The target is the BRCT domain of DNA ligase from Caldicellulosiruptor saccharolyticus.

Target sequence: AKSDILKGYTFVLTGALSKYSRSQAKEILESLGARVSESVSKKTTAVIVGEDPGSKLTKAQELNVKILYEQDFERLISAKSHEEVEKILM

Starting nanobody, numbered sequentially along the chain: QVQLVESGGGMVQPGGSLRLSCAASGFSLSDYYMSWVRRAPGKGPEWVSDILIRLGRTWYADSVKGRFTISRDNAKNTLYLQMNSLKPEDTALYYCARSEGADGDVTDHWGQGTQVTVSS

Backbone model:
Amino acid sequence: AKSDILKGYTFVLTGALSKYSRSQAKEILESLGARVSESVSKKTTAVIVGEDPGSKLTKAQELNVKILYEQDFERLISAKSHEEVEKILM
Amino acid sequence: QVQLVESGGGMVQPGGSLRLSCAASGFSLSDYYMSWVRRAPGKGPEWVSDILIRLGRTWYADSVKGRFTISRDNAKNTLYLQMNSLKPEDTALYYCARSEGADGDVTDHWGQGTQVTVSS
């Protein structure tokens, strides 16, 4: 069943996560109400960075966009409240 | 039925201040990016400010930085724009807008607008 715990947030994925394919990670985020975009903007909520990230990480750093790693991704998708999510994304 | 109703516009001398309000109904502000956009006479829409409500992250056009402040009252489900140090070039019809996310700035609802006129 779909959830809205991540509604209103936009994420970008870059690099390879160890436990999830890009498709799986995207599908999980979308099932929780998030948007997943192919490009980074200064209003992107966060970029989720796996191994061997490409130019999207560089862009996120240039724009001062929040950077999350796989450990953060796992906390995010397991969160039980908006407040837990907000703490991760702040 | 999503509604956005702006208010608080008026006439003011240069250097003055106004606070605009945007009352939202039919949805929670917290689930969206919310924006102020303005349309000056004879010009197209100009983005003024955004807020990602849940995280309190704000963005401003260079032309208004330091003078305008976007904020909200979640209990009243209302968005605000505090406008200080107003200039004649701030004269415009001001709209609040709702967007689904950061990417592309896709606006799916607009208010009717509130007129701000700055003249000496």

All structures and binding effects described here are computed estimates that await experimental confirmation.

The first mutant combines p.Arg57Met in CDR2 with p.Asp103Glu in CDR3. Binder Arg57 hydrogen-bonds to the backbone of target Thr45 and Leu89, while Asp103 forms a salt bridge with target Arg35 and a hydrogen bond with Ser37. For this mutant, the interface is predicted to bind far worse. No reliable pose emerges. Methionine cannot reproduce arginine's hydrogen bonds, but this pair alone cannot show which substitution is responsible.

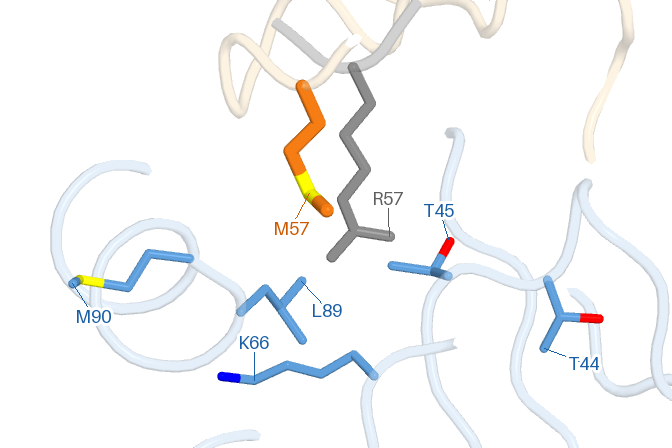
The p.Arg57Met site, with the old side chain gray, the new one orange, and target Thr44, Thr45, Lys66, Leu89 and Met90 blue. Only one of the repeated predictions is pictured each time, with dashes for its possible hydrogen bonds; the text follows the consensus of the predictions, so the two can differ.

The next mutant pairs p.Tyr32Asp with p.Arg57Trp, replacing a CDR1 ring that rests against target Lys7 and the same backbone-binding arginine. In comparison to the parent sequence, still the starting design, it shows a large loss of predicted affinity. Its placement on the target is uncertain, and either lost interaction could contribute.

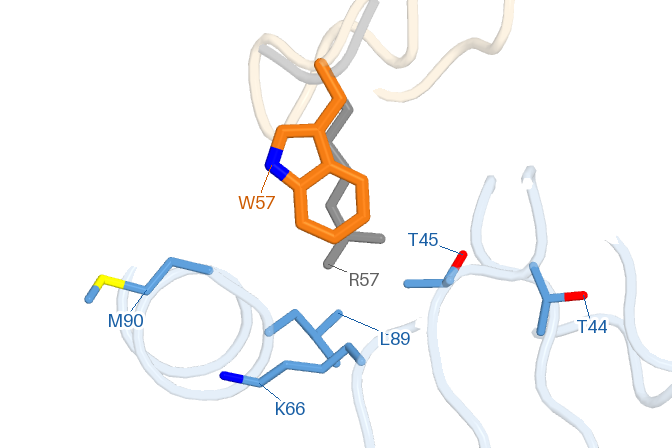
The p.Arg57Trp substitution, overlaid on the earlier pose, with target Thr44, Thr45, Lys66, Leu89 and Met90.

Binder Trp59 hydrogen-bonds to the backbone of target Lys42 and lies against Lys43. In predicted binding, p.Trp59Gln versus the parent sequence gives a large advantage to the parent. The mutant has no dependable pose. Glutamine can donate a hydrogen bond, so the missing ingredient may be the broad, rigid indole surface.

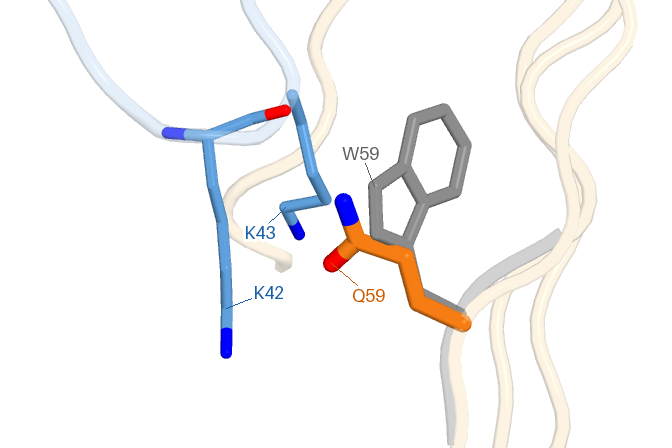
The p.Trp59Gln substitution, overlaid on the earlier pose, with target Lys42 and Lys43.

Next, p.Asp103Glu alone lengthens the side chain that meets target Arg35 and Ser37. Its effect on binding is evaluated, and the prediction is unfavorable. New contacts cannot be assigned, but since the charge is unchanged, geometry probably matters. The loss is smaller than in the first mutant, suggesting that p.Arg57Met carries its own cost.

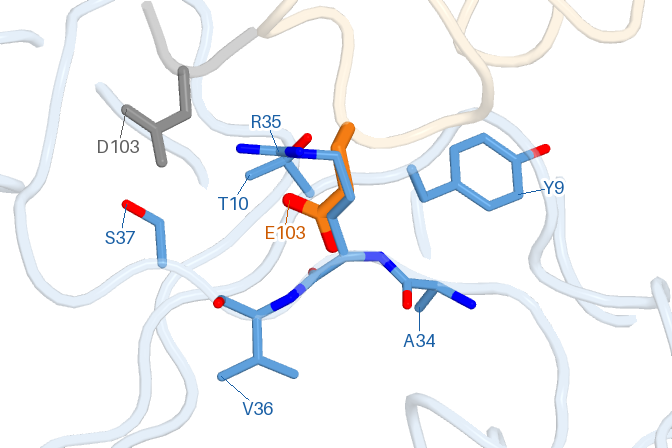
The p.Asp103Glu substitution, overlaid on the earlier pose, with target residues including Thr10, Arg35 and Ser37.

Binder Asp50 sits against target Lys43 and forms a salt bridge with it. When you put p.Asp50Arg into the binder, predicted affinity falls sharply. No trustworthy pose is available, but a bulky positive group facing lysine would plausibly turn attraction into repulsion.

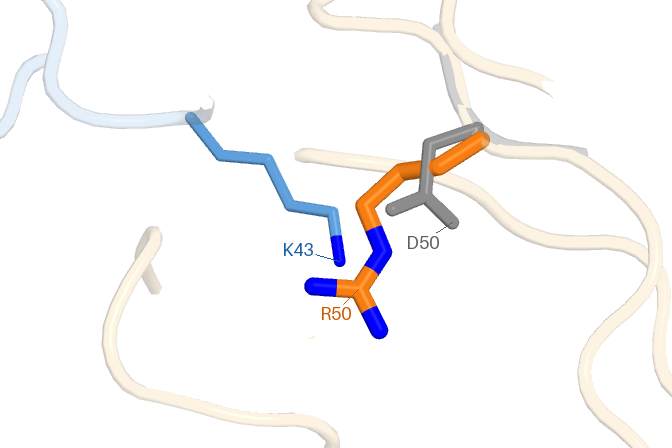
The p.Asp50Arg site with target Lys43.

The substitution p.Tyr33Ile removes a CDR1 tyrosine that hydrogen-bonds to target Thr45 and the backbone of Lys43. For this mutant, the interface is predicted to bind better, and it becomes the parent sequence. Ile33 makes no persistent contact here. Binder Glu100 takes over the salt bridge to target Arg35 from Asp103, and binder Ala102 loses contact with target Lys43. The benefit may therefore come indirectly, from a resettling of CDR3.

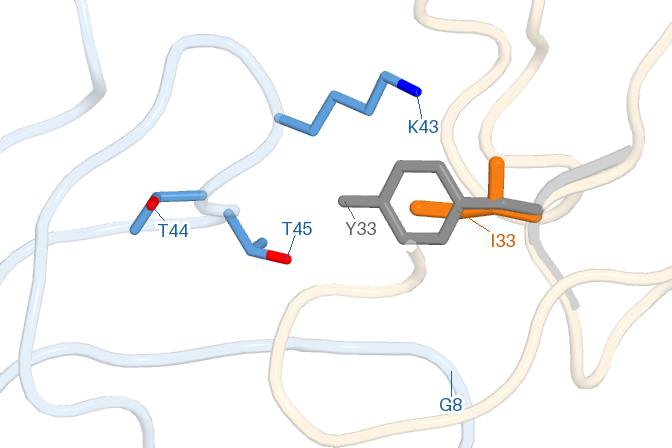
The p.Tyr33Ile site with target Gly8, Lys43, Thr44 and Thr45.

In this parent, binder Asp31 touches target Lys7, shares a backbone hydrogen bond with Gly8, and lies near the like-charged Asp4. In comparison to the parent sequence, the binder carrying p.Asp31Tyr shows a gain in predicted affinity, and the substitution is kept. Tyr31 rests against Lys7, while binder Arg54 gains hydrogen bonds to target Tyr9 and the backbone of Ile5 and Lys7. Relief of charge repulsion and a better-seated Arg54 probably both help.

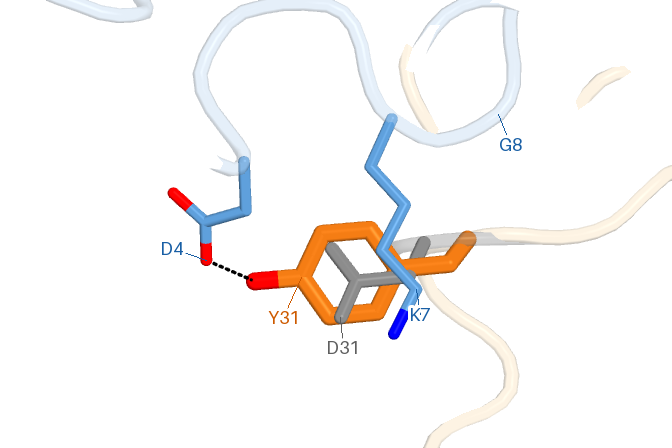
The p.Asp31Tyr site with target Asp4, Lys7 and Gly8.

A smaller ring replaces that tyrosine against target Lys7 in p.Tyr31His. Set against the parent sequence for predicted binding, the mutant cedes the advantage. His31 still touches Lys7, but binder Arg54 loses both bonds to the target backbone and contacts target Glu86, while binder Asp50 loses its packing against Lys43. Tyrosine may thus support the surrounding interactions better than histidine does.

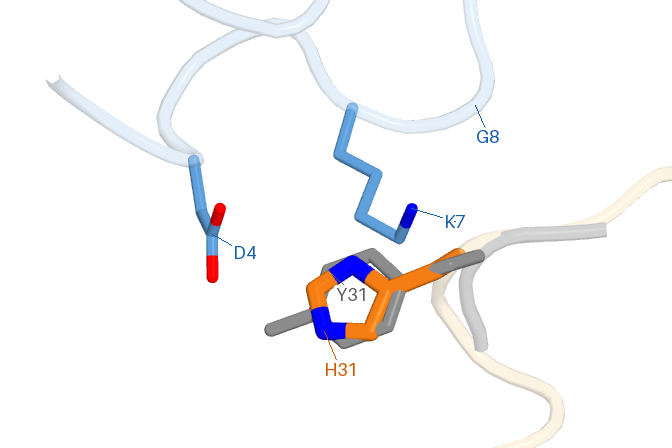
The p.Tyr31His site with target Asp4, Lys7 and Gly8.

Another mutant joins p.Ser30Arg and p.Ala102Pro. Binder Ser30 has no lasting target contact, whereas Ala102 touches target Arg35 and Ser37 and hydrogen-bonds through its backbone to Thr10. The computed verdict on binding is favorable, and both substitutions enter the parent sequence. Arg30 forms a salt bridge with target Glu86. Pro102 only grazes Arg35, and binder Gly104 loses its backbone bond to target Lys43. The new charge pair is a plausible source of the gain, although neither substitution is tested alone.

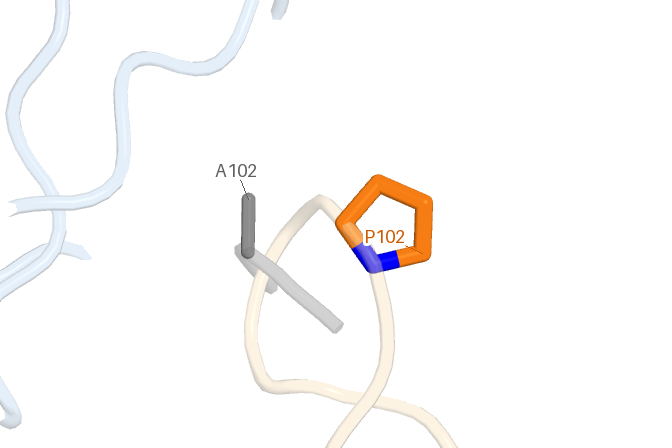
The p.Ala102Pro site, with the old binder overlaid on the new pose and no target residue close enough to draw.

Binder Arg57 still holds the backbone of target Thr45 and Leu89. When you introduce p.Arg57Gln, predicted affinity falls. Gln57 makes no stable contact, and the salt bridge from binder Asp50 moves from target Lys43 to Lys42. New links from binder Arg30 to target His82 and from Arg54 to target Glu86 apparently do not compensate. Arginine's reach and multiple hydrogen-bond donors probably suit it to bridging the two backbone sites.

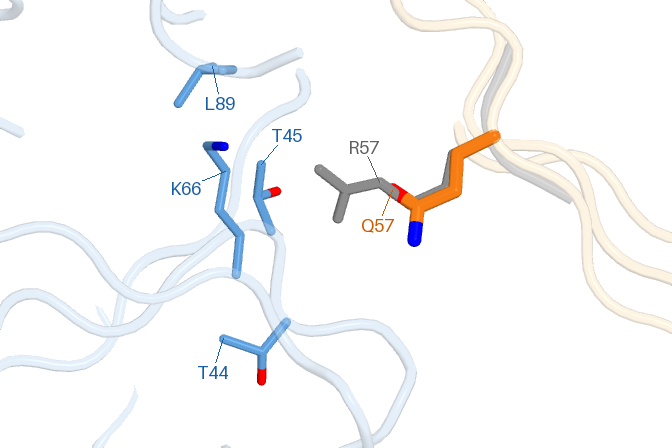
The p.Arg57Gln site with target Thr44, Thr45, Lys66 and Leu89.

With p.Tyr31Asp, the ring beside target Lys7 reverts to the original aspartate. For this mutant, the interface is predicted to bind far worse. Asp31 keeps the Lys7 contact, but binder Arg54 loses its hydrogen bond to target Tyr9. The result supports the inference that negative charge fits poorly near target Asp4.

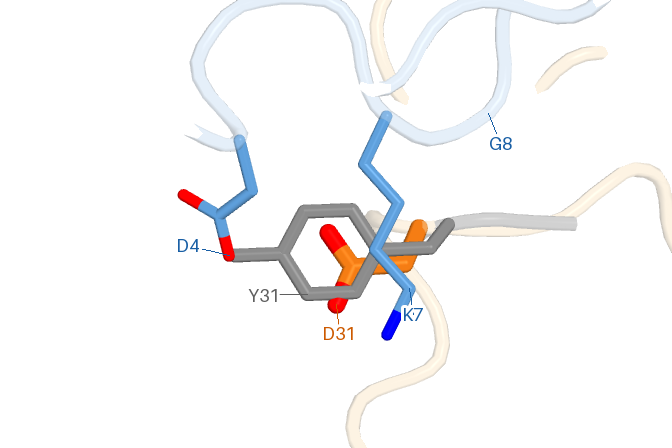
The p.Tyr31Asp site with target Asp4, Lys7 and Gly8.

Binder Leu55 nestles among target Tyr9, Glu86 and Leu89. In comparison to the parent sequence, the binder carrying p.Leu55Val shows a large loss of modelled affinity. Val55 retains Tyr9 and Glu86 but touches Met90 in place of Leu89. Hydrophobicity alone seems insufficient, and the shorter, beta-branched side chain probably fills this space less well.

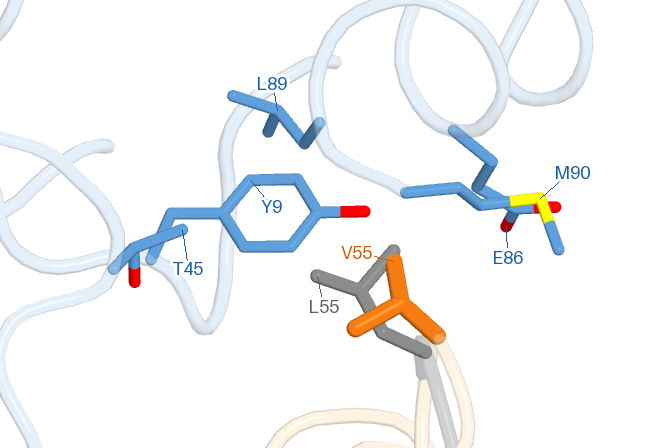
The p.Leu55Val site with target Tyr9, Thr45, Glu86, Leu89 and Met90.

In the current parent, binder Ile33 leans on target Lys43. For predicted binding, p.Ile33Asp versus the parent sequence comes out heavily in the parent's favor. No convincing pose is found. Although a nearby lysine might seem to invite an acid, the site may prefer a nonpolar surface, and stripping water from a carboxylate is costly.

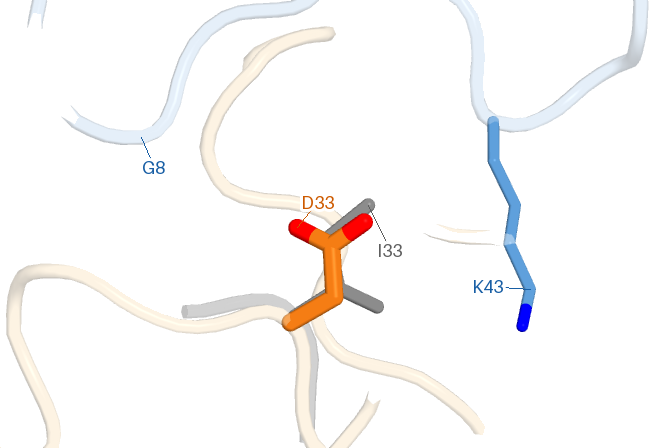
The p.Ile33Asp substitution, overlaid on the earlier pose, with target Gly8 and Lys43.

The pair p.Asp103Glu and p.Val106Ala alters an aspartate that hydrogen-bonds to target Ser37 and a valine with no regular target contact. Evaluated for its effect on binding, the pair is predicted to be unfavorable. Glu103 loses that bond and merely brushes target Ser39 and Ser41, while Ala106 remains unengaged. As before, the longer acid appears to fit poorly.

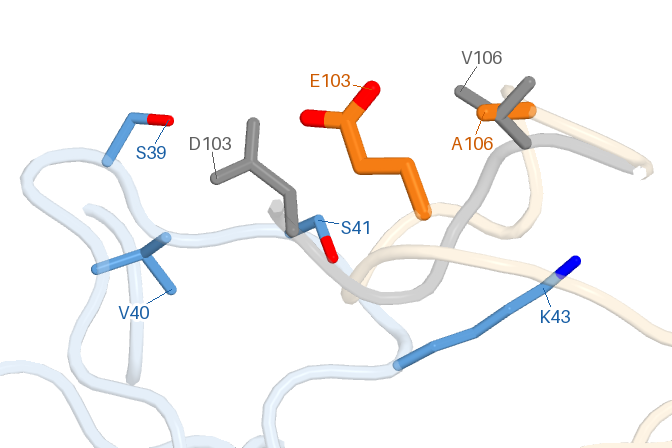
The p.Asp103Glu and p.Val106Ala sites, with the old binder overlaid on the new pose, and target Ser39, Val40, Ser41 and Lys43.

On its own, p.Val106Ala trims only the noncontacting valine. When you put it into the binder, predicted affinity roughly holds, and the parent sequence is retained. Alanine likewise finds no steady partner, which points to p.Asp103Glu as the cause of the preceding loss.

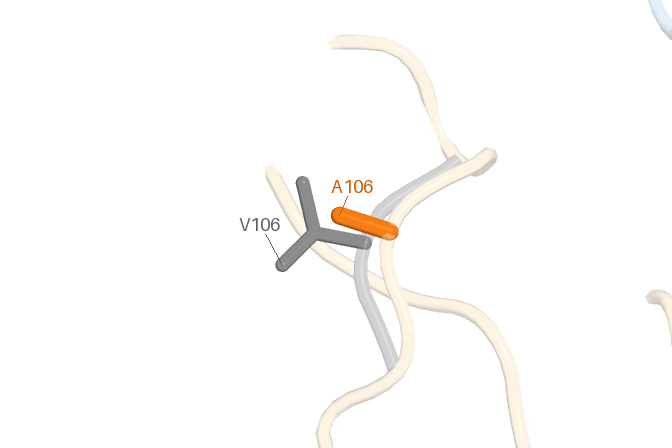
The p.Val106Ala site, with no target residue close enough to draw.

Combining p.Tyr31His with p.Pro102Trp changes the tyrosine against target Lys7 and the proline that skims target Arg35. For this mutant, the interface is predicted to bind far worse. Trp102 contacts Arg35 and Ser37 and makes a backbone hydrogen bond to target Thr10, and His31 stays against Lys7. However, binder Arg54 loses its bonds to target Ile5, Lys7 and Tyr9 and settles against Glu86. This resembles the disruption seen with histidine alone, though tryptophan's share of the loss remains unresolved.

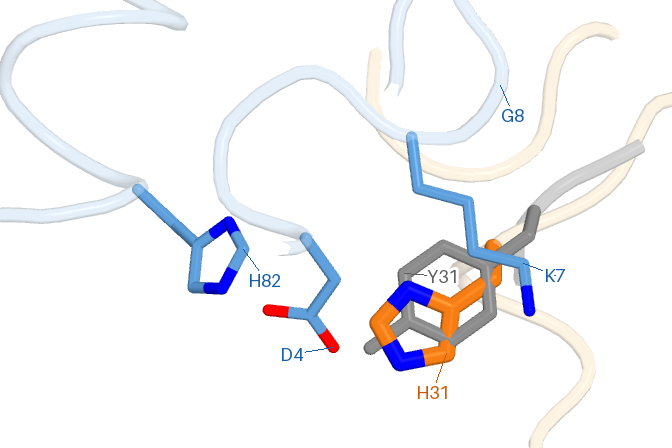
The p.Tyr31His site with target Asp4, Lys7, Gly8 and His82.

The best design overall carries p.Ser30Arg, p.Asp31Tyr, p.Tyr33Ile and p.Ala102Pro. It has a confidently modelled interface and is predicted to bind far better than the starting nanobody.

Final sequence: QVQLVESGGGMVQPGGSLRLSCAASGFSLRYYIMSWVRRAPGKGPEWVSDILIRLGRTWYADSVKGRFTISRDNAKNTLYLQMNSLKPEDTALYYCARSEGPDGDVTDHWGQGTQVTVSS

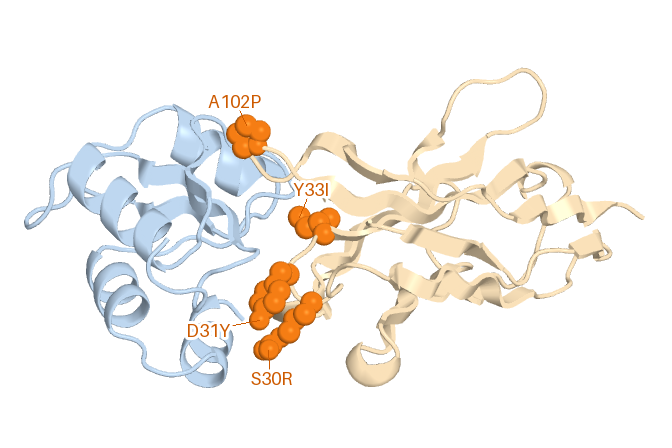
The whole final complex, with the target pale blue, the binder pale orange, and side chains that differ from the start as orange spheres.

For this target, the predictions favor an interface anchored by CDR2: Asp50 paired with target Lys43, Leu55 fitted against target Tyr9, Glu86 and Leu89, and long arginines at 54 and 57 bonding to the target backbone. They also favor keeping Trp59 over glutamine, although its early contacts are not among those of the final model. In CDR1, they prefer tyrosine at 31 against target Lys7 and nonpolar isoleucine at 33 against Lys43. Arg30, which pairs with target Glu86, is supported only in combination with Pro102. In CDR3, Glu100 and the Gly101 backbone engage target Arg35, the short Asp103 suits target Ser37, and position 106 accepts valine or alanine.

The predictions argue against negative charge at binder positions 31 and 33, histidine at 31, positive charge at 50, a shorter side chain at 55, replacing Arg57, and lengthening Asp103.